Designing a minibinder against a carboxymuconolactone decarboxylase-like protein

The starting design was a three-helix minibinder of 63 residues, set against a bacterial carboxymuconolactone decarboxylase-like domain-containing protein. All structures and binding outcomes here were computed, and none was checked by experiment.

Target sequence: MYYPKIYQKFIKRYPDLFESFKALGHQCRNAGPIPEKYQNLIKLGIAIGGDSRGAVMSGTRKALQSGASPEEIFHTVLLSLTTTGFPNMMGAMALVDEVIRSTSIDGREKDR

Starting design: SEAVDYGYAYLRRLRDYQSDPQGRDIARRIREALAAGDEEALERALDEAGELMLDDLIWDAIN

Modelled complex:
């Protein structure tokens, strides 16, 4: 994947730091028994709690790729209601819904 | 070419940005640059897409 120039500069300037960070992330994912799908739903929940449209969109794609159903993703968004508030939850709902719909449209267009 | 491959990859990701006028404009410019074979226009549009989608691309790369 083509990455933004600032990200490329960071990796070139701090390669050992970046490699250590990635290795730590890998160890976090592998440290316990939670299957990948549920790891991705948890990370999506964390993204919903943050202030980032792109993180929610990326987290939704990863959840779908690891086998999460749209219903499981919607439920993840609903779980944020009482911790992040209704406006934040609805914003996240709109984002996950857009990603899910775009994936369906892309599949139909390729079915020619 | 490498830039052309990135152009198609970014168009796929930008489908999720269709409600954003900036996302739609960048996607149009990528498509036009690919059709014209205009590599300079393509690279400029890819840079702008990367800035728009910075958090998206970073989240994907590290999570």
């Amino acid at each position: 994947m083509y990455y933004p120039k600032i990200y490329q500069k960071f990796i070139k300037r701090y390669p050992d730091l970046f490699e250590s960070f990635k290795a730590l992330g890998h160890q976090c994912r592998n440290a316990g028994p939670i299957p990948e799908k549920y790891q991705n739903l948890i990370k999506l929940g964390i993204a919903i709690g943050g202030d980032s449209r792109g993180a929610v969109m990326s987290g939704t794609r990863k959840a779908l790729q690891s086998g999460a159903s749209p219903e499981e993703i919607f439920h993840t968004v609903l779980l944020s209601l009482t911790t992040t508030g209704f406006p934040n939850m609805m914003g996240a709902m709109a984002l996950v819904d857009e990603v899910i719909r775009s994936t369906s449209i892309d599949g139909r267009e390729k079915d020619r | 070419s490498e830039a052309v491959d990135y152009g198609y990859a970014y168009l796929r990701r930008l489908r999720d940005y269709q409600s954003d006028p900036q996302g739609r404009d960048i996607a149009r410019r990528i498509r036009e640059a690919l059709a014209a074979g205009d590599e300079e226009a393509l690279e400029r549009a890819l840079d702008e897409a990367g800035e728009l989608m910075l958090d998206d691309l970073i989240w994907d790369a590290i999570n």

The binder lay on the target mainly through helices 1 and 3. In helix 1, Tyr6 and Tyr10 rested against target Met1 and Tyr2, while Asp16 formed a salt bridge with target Arg61. The following loop reached target Glu98 and Arg53. In helix 3, Asp55 and Asp56 sat against target Gly54, with Asp56 also pairing with Arg61, and Trp59 covered a patch around target Ala47 and Ala55.

Each mutant was made from, and compared with, the best design up to that point, called the working design.

1. Asp60Tyr replaced a helix 3 aspartate that formed a salt bridge with target Lys62. Binding dropped, according to the model. The tyrosine lay against target Ser58, Lys62 and Gln65 and hydrogen-bonded to Gln65, but the salt bridge was gone. The added contacts brought no benefit, perhaps because the ring was too bulky for this site.

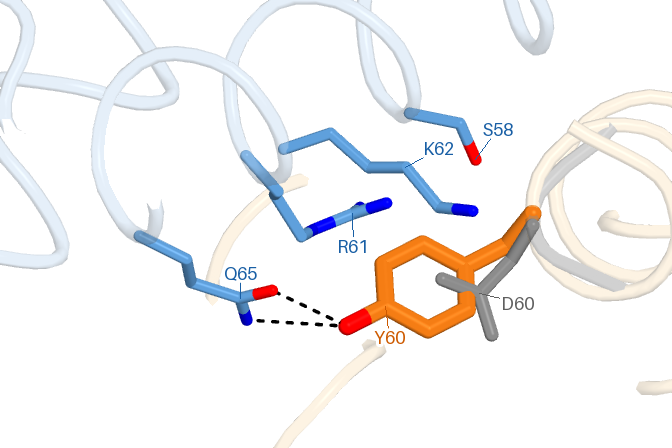
Asp60Tyr, with the old side chain in gray, the new one in orange, and target Ser58, Arg61, Lys62 and Gln65 in blue. The close-ups each come from a single predicted structure, whose polar contacts are dashed; the text goes by what most predictions agree on, which may be fewer bonds.

2. Arg13His, Asp47Ala, Gly50Asn and Asp56Glu came together. Arg13 and Asp56 had touched target Arg61, Asp47 had bonded to target Tyr2 and Lys5, and Gly50 had grazed target Pro4. Recognition of the target was predicted to deteriorate sharply. His13 met target Met1, Ala47 lost both partners, and Glu56 kept its salt bridge. The lost polar contacts or the longer acid at position 56 could have been responsible.

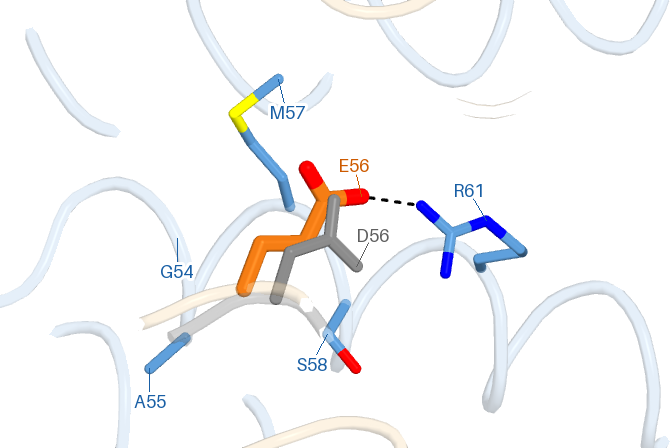
Asp56Glu beside target Gly54, Met57, Ser58 and Arg61.

3. Tyr6Asp and Leu52Phe changed a ring lying on target Met1 and Tyr2 and a leucine that brushed target Arg53. The pair was predicted to make a better binder, and both substitutions entered the working design. Asp6 kept the packing and added a hydrogen bond to the backbone of target Tyr2, while Phe52 remained peripheral. That bond was a plausible source of the gain, although neither substitution was tested alone.

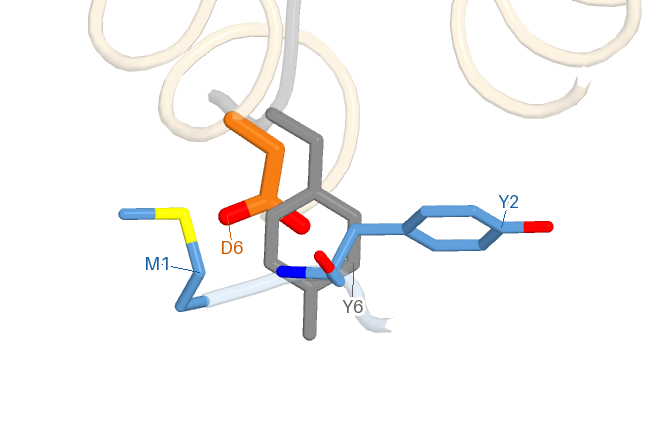
Tyr6Asp next to target Met1 and Tyr2.

4. Asp56Asn removed the charge from the residue that sat on target Gly54 and paired with Arg61. Computed binding was greatly diminished. The asparagine hardly reached Arg61, and the binder shifted on the target. Since asparagine is nearly the same size as aspartate, the negative charge probably mattered.

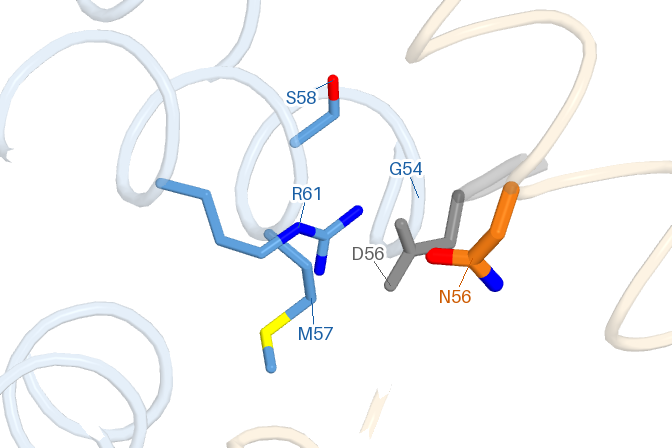
Asp56Asn with target Gly54, Met57, Ser58 and Arg61.

5. Asp16Glu lengthened the helix 1 acid that touched target Arg61 and Val99. The calculation suggested essentially unchanged binding, and Asp16 stayed. Glutamate preserved both the salt bridge and the packing, so this site apparently had room for an extra methylene group.

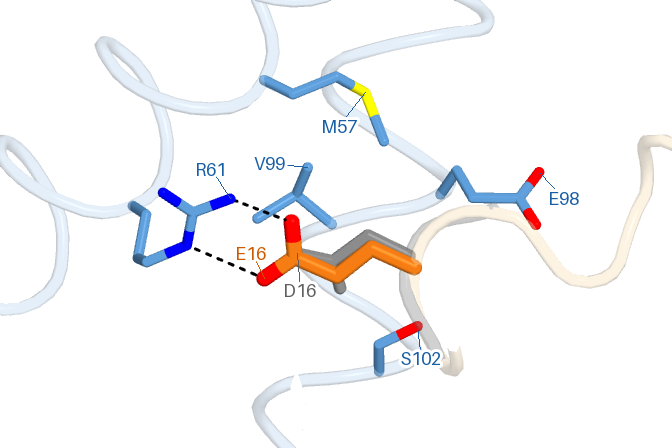
Asp16Glu near target Arg61, Val99 and Ser102.

6. This mutant combined Asp6Tyr, Gly50Ser, Glu51Tyr and Trp59His. Asp6 had bonded to target Tyr2 and Trp59 had covered target Ala47, Ala55 and Ser58, whereas Gly50 and Glu51 had made little or no contact. The modeled complex suggested no real change in binding, and the set was not kept. Tyr6 lost the hydrogen bond and His59 retained only Ala55, but Ser50 met target Tyr2 and Pro4, and Tyr51 engaged target Pro4 through Ile6. Gains and losses may have cancelled.

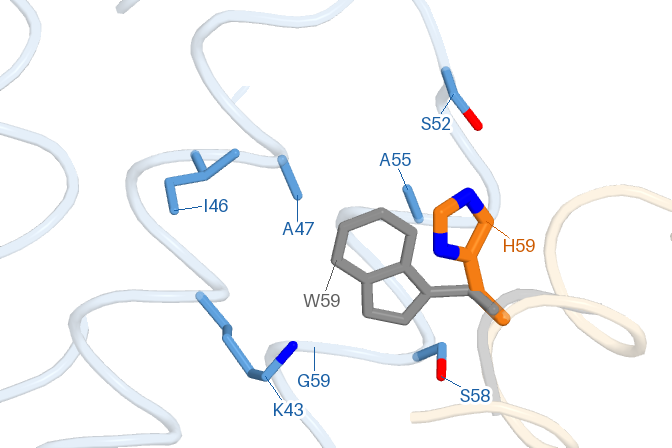
Trp59His facing target Ala47, Ala55 and Ser58.

7. Asp6Thr, Asp47Trp, Asp56Tyr and Ala61Leu replaced acids that between them held target Tyr2, Lys5 and Arg61, plus an alanine against target Tyr3. Binding fell steeply in the model. The binder moved, Thr6 and Trp47 had no lasting partners, and Tyr56 offered Arg61 a hydrogen bond in place of a salt bridge. Leu61 reached target Phe18, Phe21 and Lys22, which apparently could not make up for the lost acids.

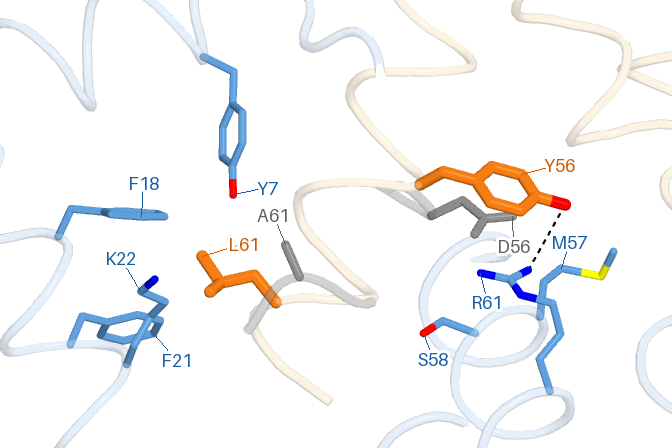
Ala61Leu and Asp56Tyr with target Phe18, Phe21, Lys22 and Arg61.

8. Asp60Thr put a small neutral residue in place of the acid paired with target Lys62. Recognition was expected to continue much as before, and Asp60 was retained. Threonine gave up Lys62 but hydrogen-bonded to target Ser58. The salt bridge therefore seemed dispensable, which supported bulk as the trouble with tyrosine.

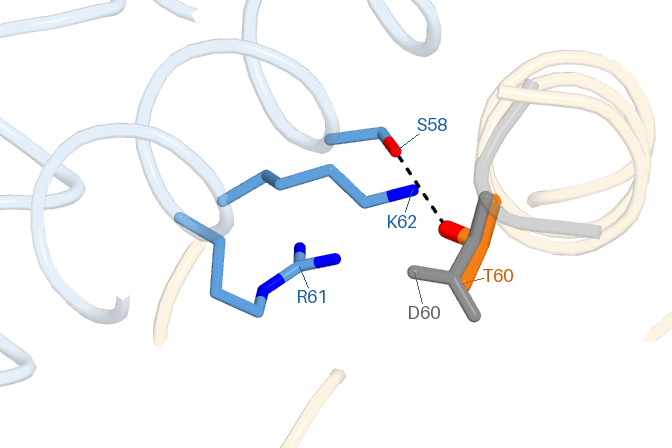
Asp60Thr beside target Ser58, Arg61 and Lys62.

9. Tyr10Asn, Tyr17Arg, Gln18Tyr and Asp20Ala altered helix 1 and its loop. Tyr10 had touched target Met1 and Tyr2, Tyr17 target Arg53 and Met57, Gln18 target Glu98, and Asp20 target Arg53. The result was predicted to be a far poorer binder, and it could not be placed reliably on the target. One possible cause was electrostatic, since target Arg53 lost an acidic partner just as a neighboring ring became a positive charge.

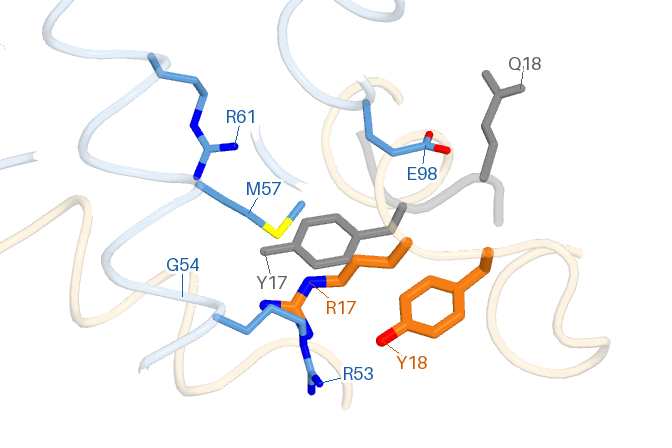
Tyr17Arg and Gln18Tyr with target Arg53, Met57 and Glu98.

10. Asp55Ser and Asp56Leu removed adjacent acids, the first hydrogen-bonded to target Ser52 and the Gly54 backbone, the second paired with target Arg61. Predicted binding was severely diminished, and no dependable arrangement of the complex emerged. Leucine cannot form a salt bridge, and the lost charge at position 56 may have been enough, leaving the effect of Ser55 unknown.

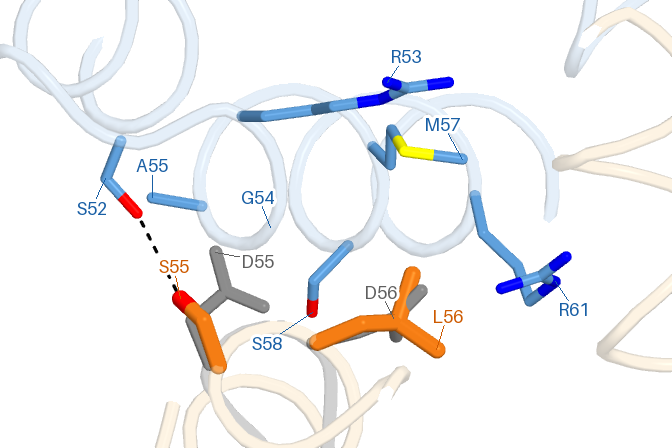
Asp55Ser and Asp56Leu with target Ser52, Gly54 and Arg61.

11. Asp6Tyr and Trp59His were tried as a pair, again changing the residues at target Tyr2 and the target's Ala47 patch. The calculation suggested poorer binding. Tyr6 kept only its packing against Tyr2, and His59 touched only target Ala55. The loss could not be divided between them, but comparison with mutant 6 implied that Gly50Ser and Glu51Tyr together had compensated for it there.

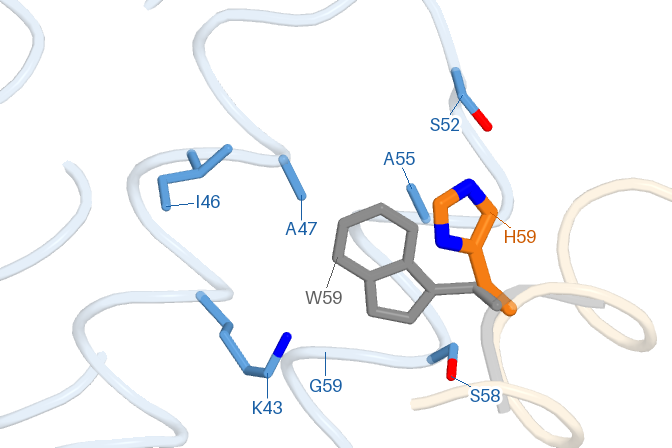
Trp59His among target Lys43, Ala47, Ala55 and Ser58.

12. Asp56His placed an imidazole ring where the acid met target Gly54 and Arg61. Modeling suggested that binding loosened drastically, with no trustworthy placement of the binder. Histidine is larger and mostly neutral, so this again pointed to a need for a compact, negatively charged side chain.

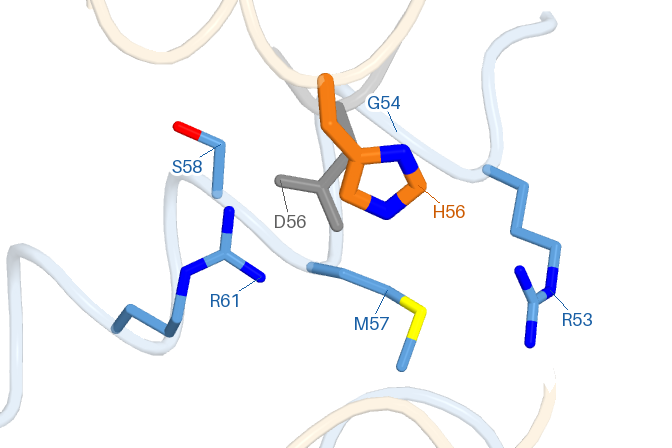
Asp56His with target Arg53, Gly54 and Arg61.

13. Ser19Arg changed a loop serine that hydrogen-bonded to target Glu98. Binding held about steady in the model, and Ser19 stayed. Arginine lay against Glu98 and formed a salt bridge with it, probably exchanging one polar interaction for another of similar worth.

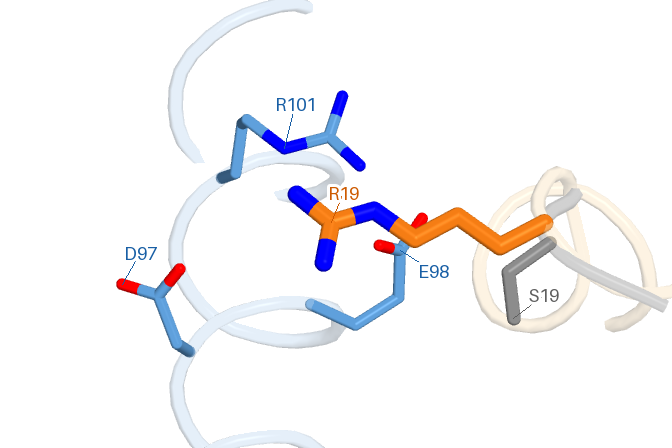
Ser19Arg near target Asp97, Glu98 and Arg101.

14. Asp16Glu, Gln18Asn, Phe52Glu and Leu54Phe were combined. Asp16 had paired with target Arg61, the Gln18 backbone had bonded to target Glu98, Phe52 had skimmed target Arg53, and Leu54 had rested on target Pro4 and Ile6. Recognition was predicted to deteriorate. Glu16 and Phe54 kept the old contacts, while Asn18 and Glu52 had no stable ones. Because Asp16Glu alone had been neutral, the cause probably lay among the other three.

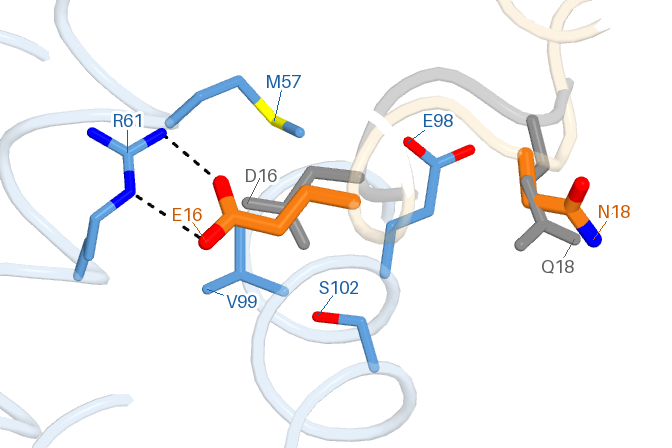
Asp16Glu and Gln18Asn with target Arg61, Glu98 and Val99.

15. Tyr10Asn, now alone, replaced the ring that lay on target Met1 and Tyr2 and bonded to the Tyr2 backbone. It was predicted to give a better binder and joined the working design. Asparagine kept those contacts, and binder Arg13 and Leu57 now reached target Met1, although Asp6 lost its bond to Tyr2. The smaller side chain may have let the target's N-terminus settle closer. The result also suggested that mutant 9 had suffered from its other substitutions.

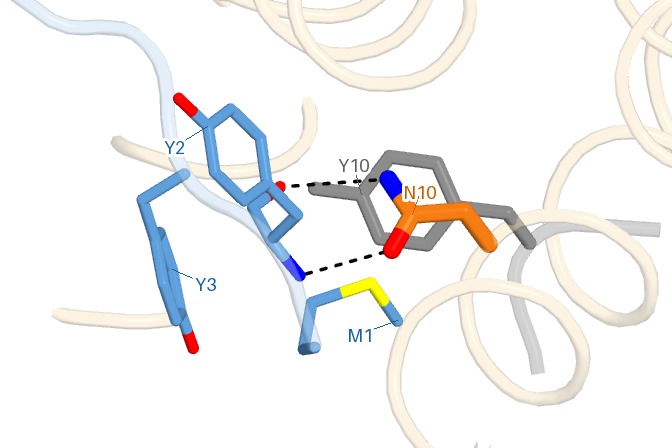
Tyr10Asn beside target Met1, Tyr2 and Tyr3.

16. Glu40Ala removed a helix 3 acid with no persistent target contact. Computed binding was essentially unaffected, and the substitution was not kept. Alanine made no contact either, as suited a position away from the interface.

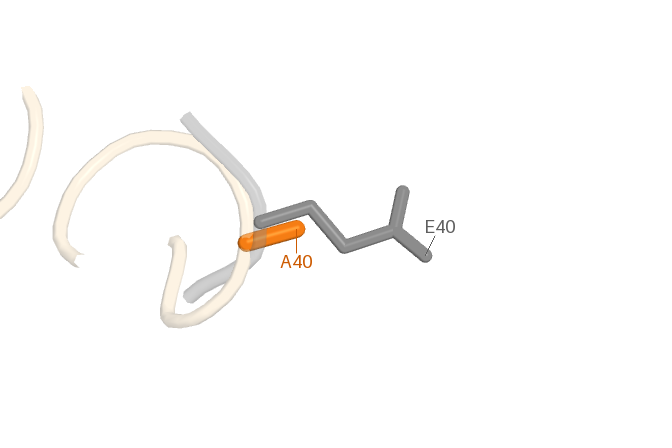
Glu40Ala, with no target residue near enough to be drawn.

17. Gly50Ser, Glu51Tyr, Leu54Met and Ile62Thr all lay in helix 3. Gly50 and Glu51 had only grazed the target around Pro4, Leu54 had rested on that proline, and Ile62 on target Phe21. The calculation suggested better binding, and all four entered the working design. Ser50 fitted against target Tyr2, Tyr3 and Pro4, while Tyr51 lay on target Pro4 and Ile6 and hydrogen-bonded to the backbone of Lys5 and Ile6. Met54 kept Pro4, and Thr62 added target Phe18. Given mutants 6 and 11, Ser50 and Tyr51 were likely contributors, though this mutant did not isolate them.

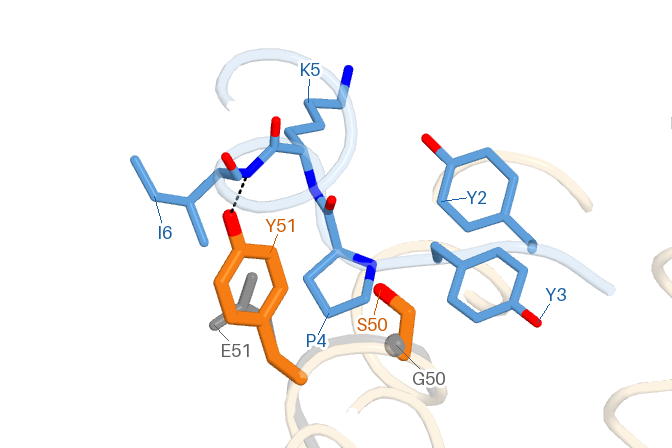
Gly50Ser and Glu51Tyr along target Tyr2 through Ile6.

18. Leu46Val and Phe52Leu shrank a residue lying on target Tyr2 and another at the fringe of target Arg53. The modeled complex suggested looser binding. Val46 still touched Tyr2, and Leu52 lost only a marginal contact, so the contacts did not readily explain the result.

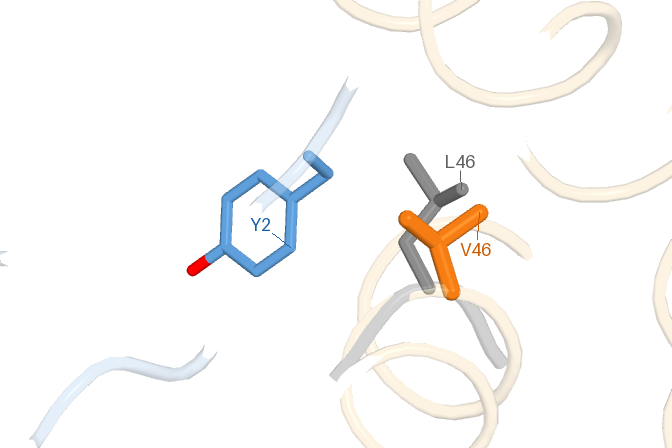
Leu46Val next to target Tyr2.

The best design overall was mutant 17, which carried Tyr6Asp, Tyr10Asn, Gly50Ser, Glu51Tyr, Leu52Phe, Leu54Met and Ile62Thr. It was predicted to bind far better than the starting design, and its interface was modeled with confidence.

Final design: SEAVDDGYANLRRLRDYQSDPQGRDIARRIREALAAGDEEALERALDEASYFMMDDLIWDATN

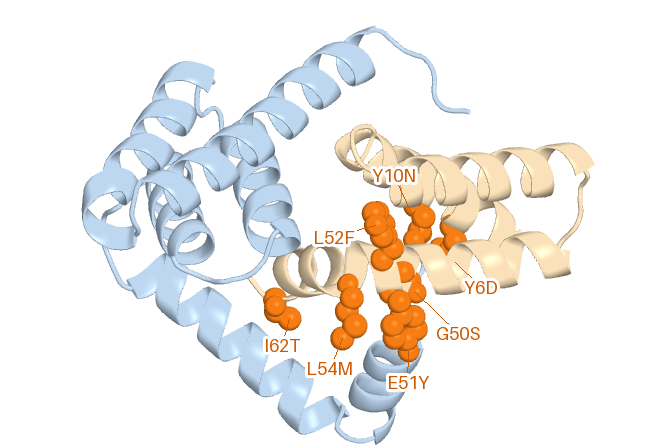
The final complex, with the target in pale blue, the binder in pale orange, and side chains that differ from the start as orange spheres.

Above all, the predictions favored aspartate at binder position 56, against target Gly54 and Arg61. Every mutant that replaced it fared far worse, although only asparagine and histidine were tested alone. Around it, the best design kept Asp55 at target Ser52, an acid at position 16 for target Arg61, and the broad ring of Trp59 over target Ala47 and Ala55. Tyr17 and Asp20 held target Arg53. Support for these neighbors came from contacts and combined substitutions, so it was less direct.

The predicted gains appeared to come mainly along the target's N-terminal segment, where the favored side chains packed closely and often hydrogen-bonded to the backbone. These were the small polar Asn10 and, as parts of larger changes, Asp6, Ser50 and the aromatic Tyr51. Phe52 was worth keeping despite its slight contact, since both mutants that replaced it lost ground, albeit alongside other changes.

Glutamate at binder position 16, arginine at 19, alanine at 40 and threonine at 60 were tolerated without benefit. The predictions argued against neutralizing position 56 or placing a bulky ring at 60 and, less certainly, against shrinking Trp59, removing Asp47 or stripping target Arg53 of its partners.